Scientist: What is the target?

Colleague: It is a bacterial C2H2-type domain-containing protein, possibly just one domain of it. The site is a patch of strands and loops where aromatic and acidic side chains lie close together.

Scientist: The target sequence is: MYKCPVCGYKGLEAPPYESGSPSFEICPSCGTEFGYDDAETDHATLRHVWIEAGAKWWSSSTCPPPGWNPYEQLREAKLPSN

The starting binder, a nanobody, is: QVQLQESGGGLVQAGGSLRLSCAASGSTSSVNIMGWYRQAPGKEREQVAGINKGDSTKYADSVKGRFTISRDNDTVYLQMNSLKPEDTAVYYCAARDRYGLMSRDIYDYWGQGTQVTVSS

Predicted complex (target, then binder):
């Protein structure tokens, strides 16, 4: 499992980038598609947008982990919450 | 629902070229990735190439420099050059819906497959 560089979610199935190639994975927490959403927008900007939108669990087809809290997720990943 | 129709497979001599096409139809607006997979007899299915809506691409190491994926609206192409007998397989077009249940390695929609046979 791998960490999302945008929101700190720890359950990614692949690293976002491997030898310069994007995974094309969508983080279920923040909805970032690696290789598309982050192609011309940096991860800090994507994080800010997600937080400003309420830091909501993005996926409609999966459930957040039990006890999921986006601000604890950010804190544990040592990412800013503003 | 999305339907995928492959074409362009066939028999070719080693060193030759083929171009596969995959036309997507139906509710395609949320399809975010299209790509090609192949499966040879007795082998696991493997990803060959993928392309997203922003035209970023990825390739298997075994085909880099020989194969090129491209997209024109809802049609995806695989240009296969310098073909080798090891490229013999059934090639499948696949598509992922952004809002589907699939991870990066599982696609929502699949074509029926087209046979590519490379003779030595």
């Amino acid at each position: 499992m791998y960490k999302c560089p945008v929101c700190g979610y720890k359950g990614l199935e692949a690293p976002p980038y491997e030898s310069g190639s994007p995974s094309f994975e969508i983080c279920p927490s923040c909805g970032t598609e690696f290789g598309y959403d982050d192609a011309e927008t940096d991860h800090a900007t994507l994080r800010h947008v997600w937080i400003e939108a309420g830091a909501k669990w993005w996926s409609s087809s999966t459930c957040p982990p039990p006890g999921w809290n986006p601000y604890e997720q950010l804190r544990e990943a040592k990412l800013p919450s503003n | 629902q999305v339907q995928l129709q492959e074409s362009g497979g066939g028999l070719v001599q080693a060193g030759g070229s083929l171009r596969l096409s995959c036309a997507a139809s139906g509710s395609t607006s949320s399809v975010n990735i299209m790509g090609w997979y192949r499966q040879a007899p007795g082998k696991e299915r493997e990803q060959v190439a993928g392309i997203n809506k922003g035209d970023s691409t990825k390739y298997a190491d075994s085909v880099k420099g020989r194969f090129t994926i491209s997209r024109d609206n809802d049609t995806v192409y695989l240009q296969m050059n310098s073909l080798k007998p090891e490229d013999t397989a059934v090639y499948y077009c696949a598509a992922r819906d952004r809002y589907g249940l699939m991870s990066r390695d599982i696609y929502d929609y699949w074509g029926q497959g087209t046979q590519v046979t490379v003779s030595s």

Colleague: Numbering runs sequentially along each chain, without an antibody scheme. Every structure and outcome here is a computed prediction, not a measurement. Each mutant is compared with the template, the best design so far.

Scientist: What about leucine in place of Asn52? In CDR2, that asparagine packs against the target's Phe24 and hydrogen-bonds to its Gly35 backbone.

Colleague: Predicted binding is reduced, and no reliable pose emerges. Leucine cannot make that hydrogen bond, which may explain it.

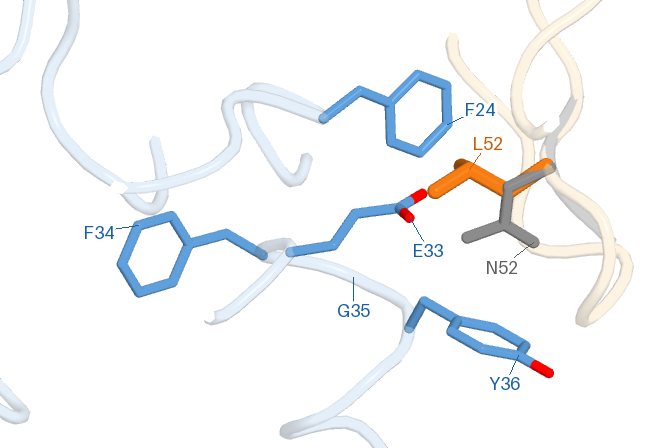
Leucine in place of Asn52 near the target's Phe24 and Gly35, with the old side chain gray, the new one orange and target residues blue. The close-ups each come from a single predicted structure, whose polar contacts are dashed; only those that persist from model to model count as bonds in the text.

Scientist: And tyrosine in place of Arg96, the CDR3 residue that bonds to the target's Phe24 backbone and rests on its Ile26?

Colleague: The predicted effect is strongly negative, with no trustworthy pose. A rigid, neutral ring probably cannot match arginine's reach and charge.

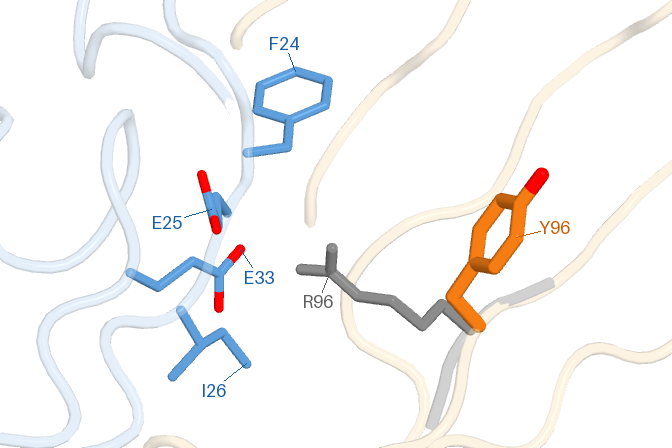
Tyrosine in place of Arg96, with the target's Phe24, Ile26 and Glu33.

Scientist: Take glutamine in place of Asn52 and of Arg98, arginine in place of Tyr99, and asparagine in place of Arg104. Besides Asn52's contacts, Arg98 forms salt bridges with the target's Glu33 and Asp37, Tyr99 touches its Trp58, and Arg104 its Ala14.

Colleague: This mutant is predicted to bind far more weakly, and its placement is uncertain. Losing the salt bridges is a plausible cause, but no change is isolated.

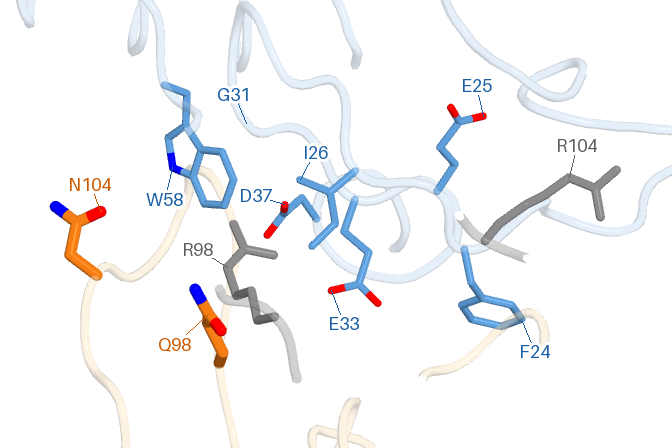
Glutamine in place of Arg98 and asparagine in place of Arg104, with the target's Glu33, Asp37 and Trp58.

Scientist: How about proline in place of Ser56, which hydrogen-bonds from CDR2 to the target's Gly35 backbone?

Colleague: That is expected to hurt badly, and it yields no dependable pose. Proline restricts the backbone and may distort the loop.

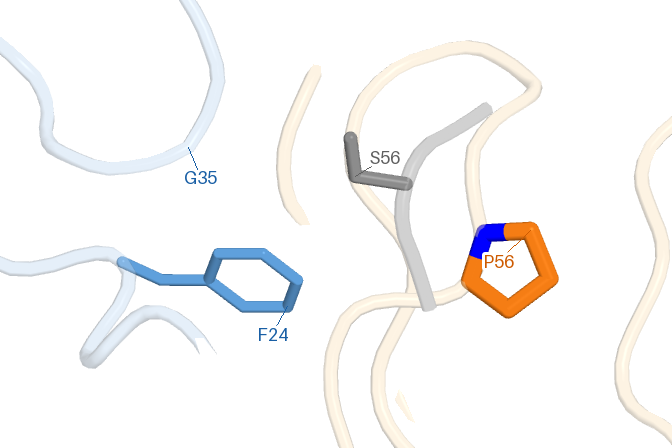
Proline in place of Ser56, beside the target's Phe24 and Gly35.

Scientist: What of aspartate in place of Gly50, a CDR2 residue that just grazes the target's Phe24?

Colleague: Predicted binding is greatly reduced, with no settled pose. There may be little room here, especially for a charge against an aromatic ring.

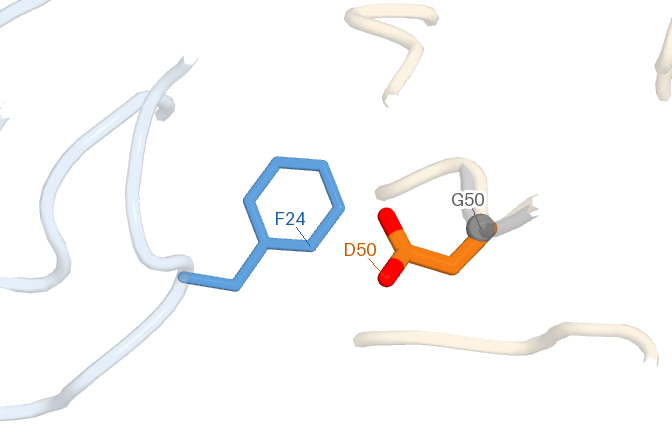
Aspartate in place of Gly50, with the target's Phe24.

Scientist: And glutamate in place of Asp105, which sits in CDR3 without steady target contact?

Colleague: The predicted effect is positive, so this becomes the template. Glutamate makes no lasting contact either, leaving the gain unexplained.

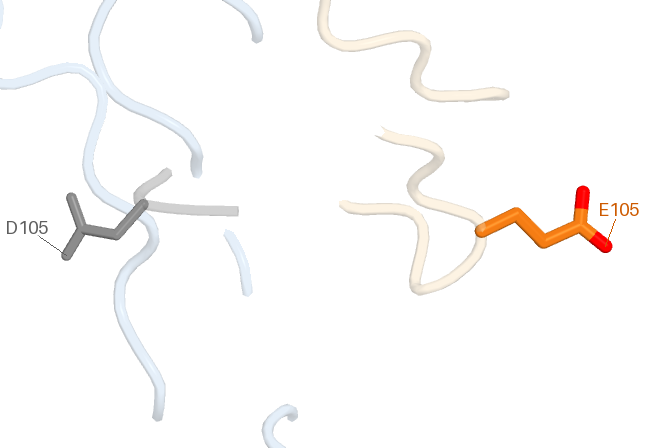
Glutamate in place of Asp105, with no target residue close enough to show.

Scientist: What about leucine in place of Ile33, which packs from CDR1 against the target's Phe24 and Glu33?

Colleague: Predicted binding is improved, and Leu33 joins the template. It touches only Phe24, while the binder's Asn32 and Arg96 gain hydrogen bonds to the target's backbone at Gly35 and Phe24. Leucine's different branching may let its neighbors settle better.

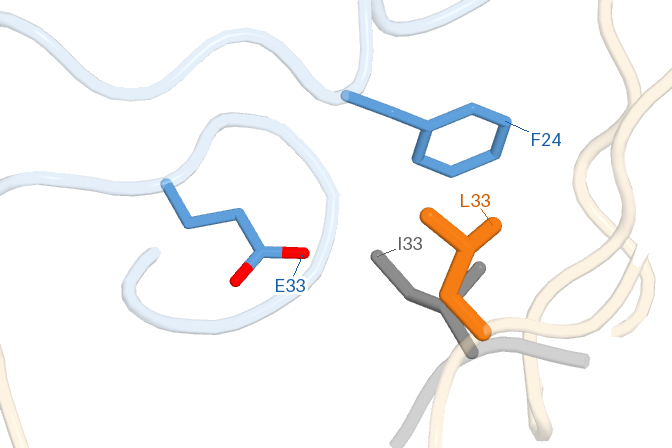
Leucine in place of Ile33, with the target's Phe24 and Glu33.

Scientist: Consider arginine in place of Ile106, which rests on the target's Trp58 from CDR3.

Colleague: The mutant is predicted to bind more weakly. Arginine finds no steady partner and the pose shifts, suggesting that the hydrophobic contact helps seat the loop.

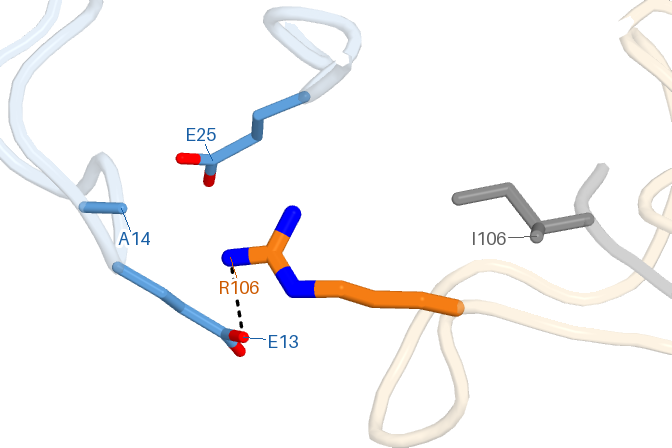
Arginine in place of Ile106, with the target's Glu13, Ala14 and Glu25.

Scientist: And tyrosine in place of Arg98? In this template the arginine pairs with the target's Glu33 and Asp37, bonds to its Gly31 backbone and contacts its Tyr36.

Colleague: Predicted binding is sharply reduced, and no convincing pose appears. Tyrosine offers no positive charge to those acids, which is the likely reason.

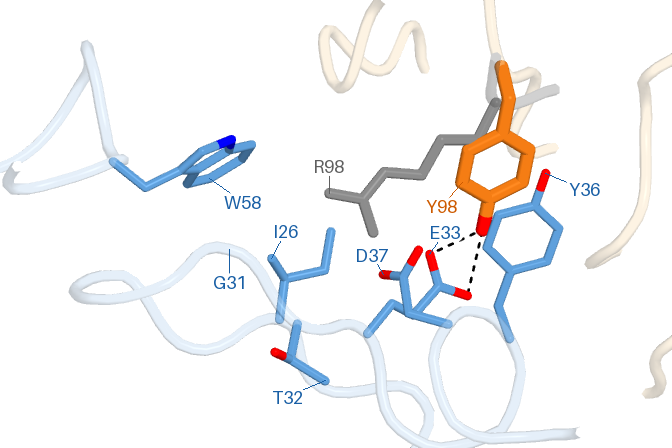
Tyrosine in place of Arg98, with the target's Gly31, Glu33, Tyr36 and Asp37.

Scientist: What about arginine in place of Gly100, whose backbone in CDR3 hydrogen-bonds to the target's Tyr36?

Colleague: It is expected to hurt. The bond disappears, arginine makes no stable contact, and the binder shifts. The loop may need glycine's flexibility.

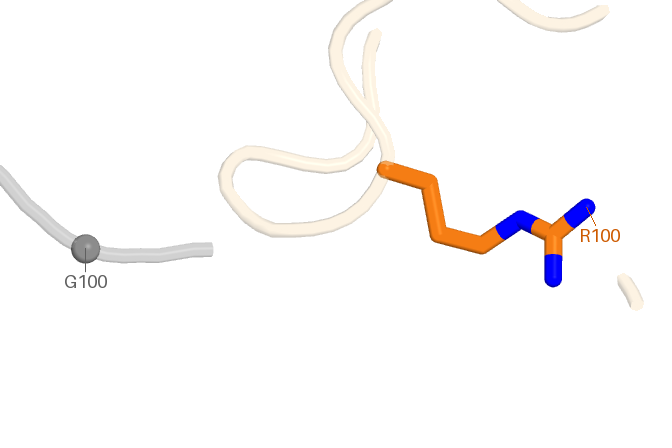
Arginine in place of Gly100, with no target residue within drawing range.

Scientist: Suppose we have leucine in place of Thr57, glutamate in place of Arg96, tryptophan in place of Tyr99 and phenylalanine in place of Gly100. Thr57's backbone bonds to the target's Ser21, Arg96 now forms a salt bridge with its Glu33, and Tyr99 brushes its Tyr36, to which Gly100 bonds.

Colleague: The predicted effect is strongly negative, without a credible pose. Glutamate could repel the target's Glu33, though any of these changes might contribute.

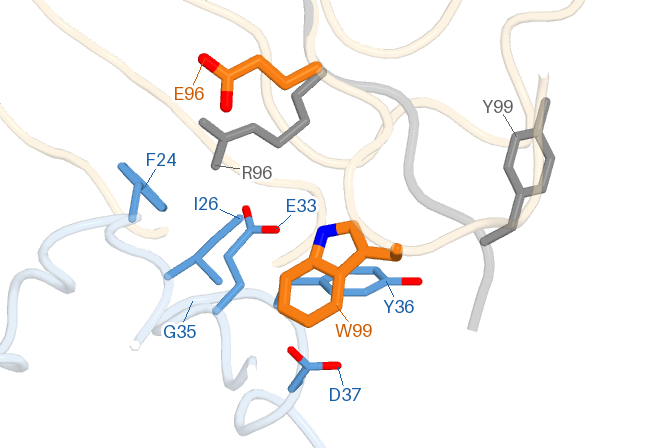
Glutamate in place of Arg96 and tryptophan in place of Tyr99, with the target's Phe24, Glu33 and Tyr36.

Scientist: How does phenylalanine in place of Ser103 fare? That CDR3 serine only skims the target's Trp58.

Colleague: The mutant is predicted to bind much more weakly. The ring also barely reaches Trp58, and the binder's Asn32, Thr57 and Arg98 lose hydrogen bonds, although other contacts form. Its bulk may disturb the loop.

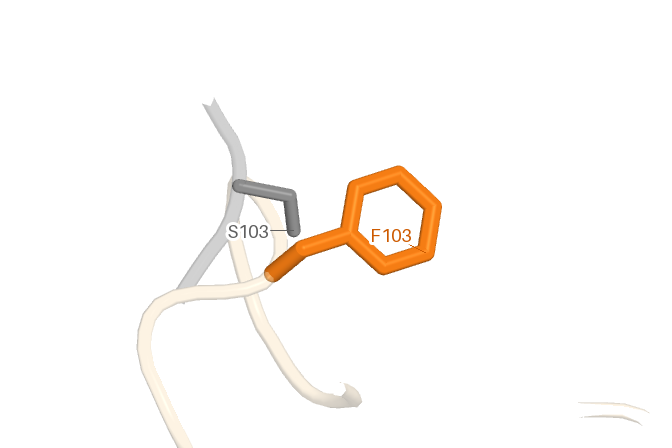
Phenylalanine in place of Ser103, with no target residue near enough to draw.

Scientist: And histidine in place of Arg98, the partner of the target's Glu33 and Asp37?

Colleague: Predicted binding is greatly reduced. Histidine hydrogen-bonds to Glu33 and touches the target's Tyr36, but the salt bridges and the Gly31 bond vanish. It is probably too short and too seldom charged.

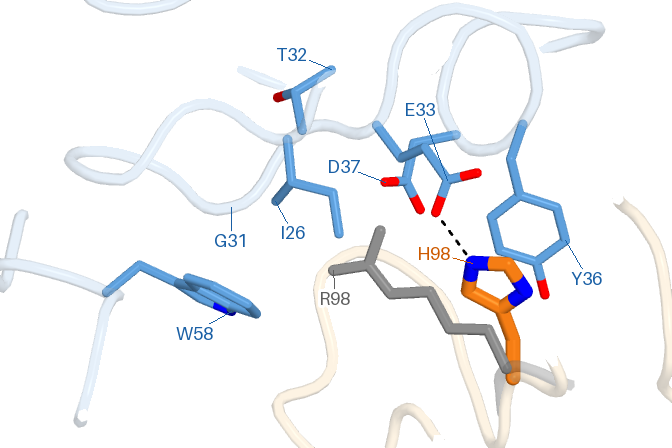
Histidine in place of Arg98, with the target's Glu33, Tyr36 and Asp37.

Scientist: Take valine in place of Leu33, leucine in place of Gly100 and of Met102, and tyrosine in place of Arg104. On the target, Leu33 touches Phe24, Gly100 bonds to Tyr36, Met102 packs on Gly31, Leu46 and Val49, and both Met102 and Arg104 bond to Trp58.

Colleague: Together they are expected to hurt. The pose shifts: valine keeps Phe24, Leu100 has no steady partner, Leu102 only grazes the target, and tyrosine moves to the target's Glu13, Ala14 and Glu25. Losing CDR3's hold on Trp58 may matter, but the changes cannot be separated.

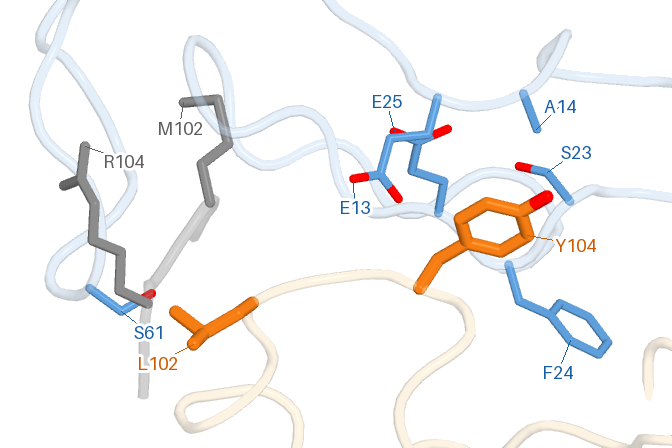
Leucine in place of Met102 and tyrosine in place of Arg104, with the target's Glu13, Ala14, Glu25 and Ser61.

Scientist: What about isoleucine in place of Arg98, facing the target's Glu33 and Asp37?

Colleague: The predicted effect is strongly negative, and the pose is unresolved. As with the other replacements here, the missing positive charge is the likely problem.

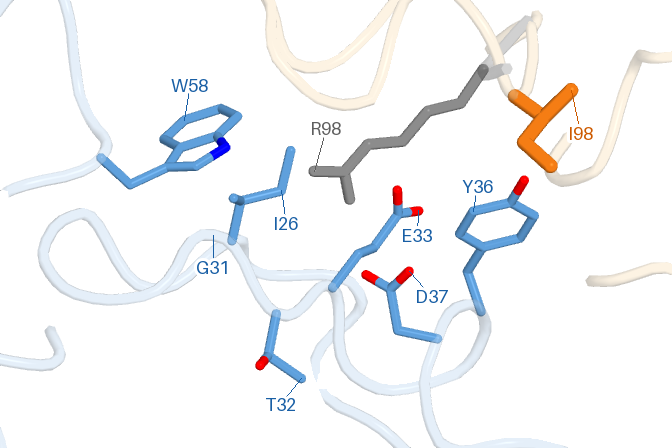
Isoleucine in place of Arg98, with the target's Ile26, Glu33 and Asp37.

Scientist: And glycine in place of Leu101, which packs from CDR3 against the target's Asp37 and Leu46?

Colleague: Predicted binding is reduced. The pose shifts, and glycine's backbone bonds to the target's Ser61 instead. That apparently does not make up for the lost packing.

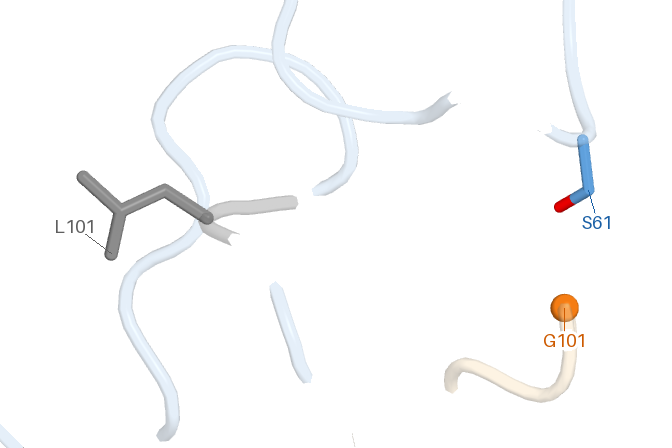
Glycine in place of Leu101, with the target's Ser61.

Scientist: How about glutamate in place of Lys58, the CDR2 residue lying against the target's Ser23 and Phe24?

Colleague: It is expected to hurt considerably. Glutamate keeps Phe24 but loses Ser23. That small loss hardly explains the drop, so negative charge near an acidic target may contribute.

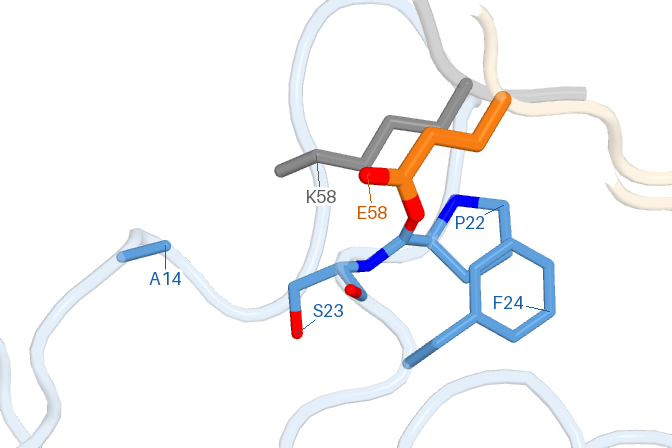
Glutamate in place of Lys58, with the target's Pro22, Ser23 and Phe24.

Scientist: Consider leucine in place of Gly54 and of Ser56, glycine in place of Ser103, and glutamate in place of Tyr107. Ser56 now touches the target's Pro22, Ser103 skims its Trp58, and the others have no steady contact.

Colleague: This mutant is predicted to bind more tightly and becomes the template. In CDR2, Leu54 packs on the target's Tyr36, and Leu56 on its Pro22, Phe24 and Gly35. Gly103 still only skims Trp58, and Glu107 has no steady partner. The added hydrophobic packing is a plausible reason, though no change can be credited alone.

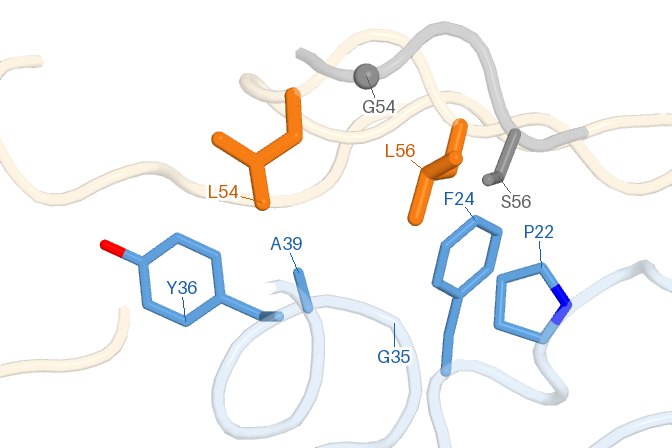
Leucine in place of Gly54 and of Ser56, with the target's Pro22, Phe24, Gly35 and Tyr36.

Scientist: Which design is best overall?

Colleague: That one, which carries Leu33, Leu54, Leu56, Gly103, Glu105 and Glu107. Its predicted binding is greatly improved over the start, and its interface is modelled with confidence.

Its sequence is: QVQLQESGGGLVQAGGSLRLSCAASGSTSSVNLMGWYRQAPGKEREQVAGINKLDLTKYADSVKGRFTISRDNDTVYLQMNSLKPEDTAVYYCAARDRYGLMGREIEDYWGQGTQVTVSS

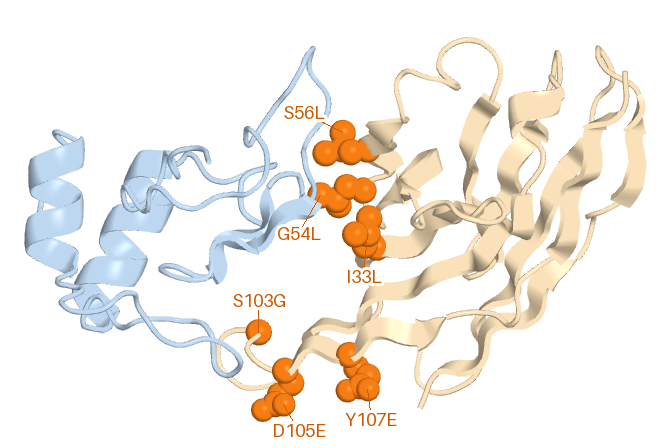
The final complex, with the target pale blue, the binder pale orange and side chains that differ from the start as orange spheres.

Scientist: So what does this target want from a binder?

Colleague: The predictions favor arginines at binder positions 96 and 98, both pairing with the target's Glu33, and Arg98 also with its Asp37. They favor surrounding the target's Phe24 with the binder's Leu33, Lys58 and hydrogen-bonding Asn52, and keeping Ile106, Met102 and Arg104 against the target's Trp58. Leucines at binder positions 54 and 56 appear to suit the nearby hydrophobic surface, though they are seen only in combination.

They disfavor replacing the binder's Arg96 or Arg98, adding acids at 50 or 58, and putting proline at 56. In CDR3, they argue against large side chains at 100 or 103 and against giving up the hydrophobic ones at 101 and 106.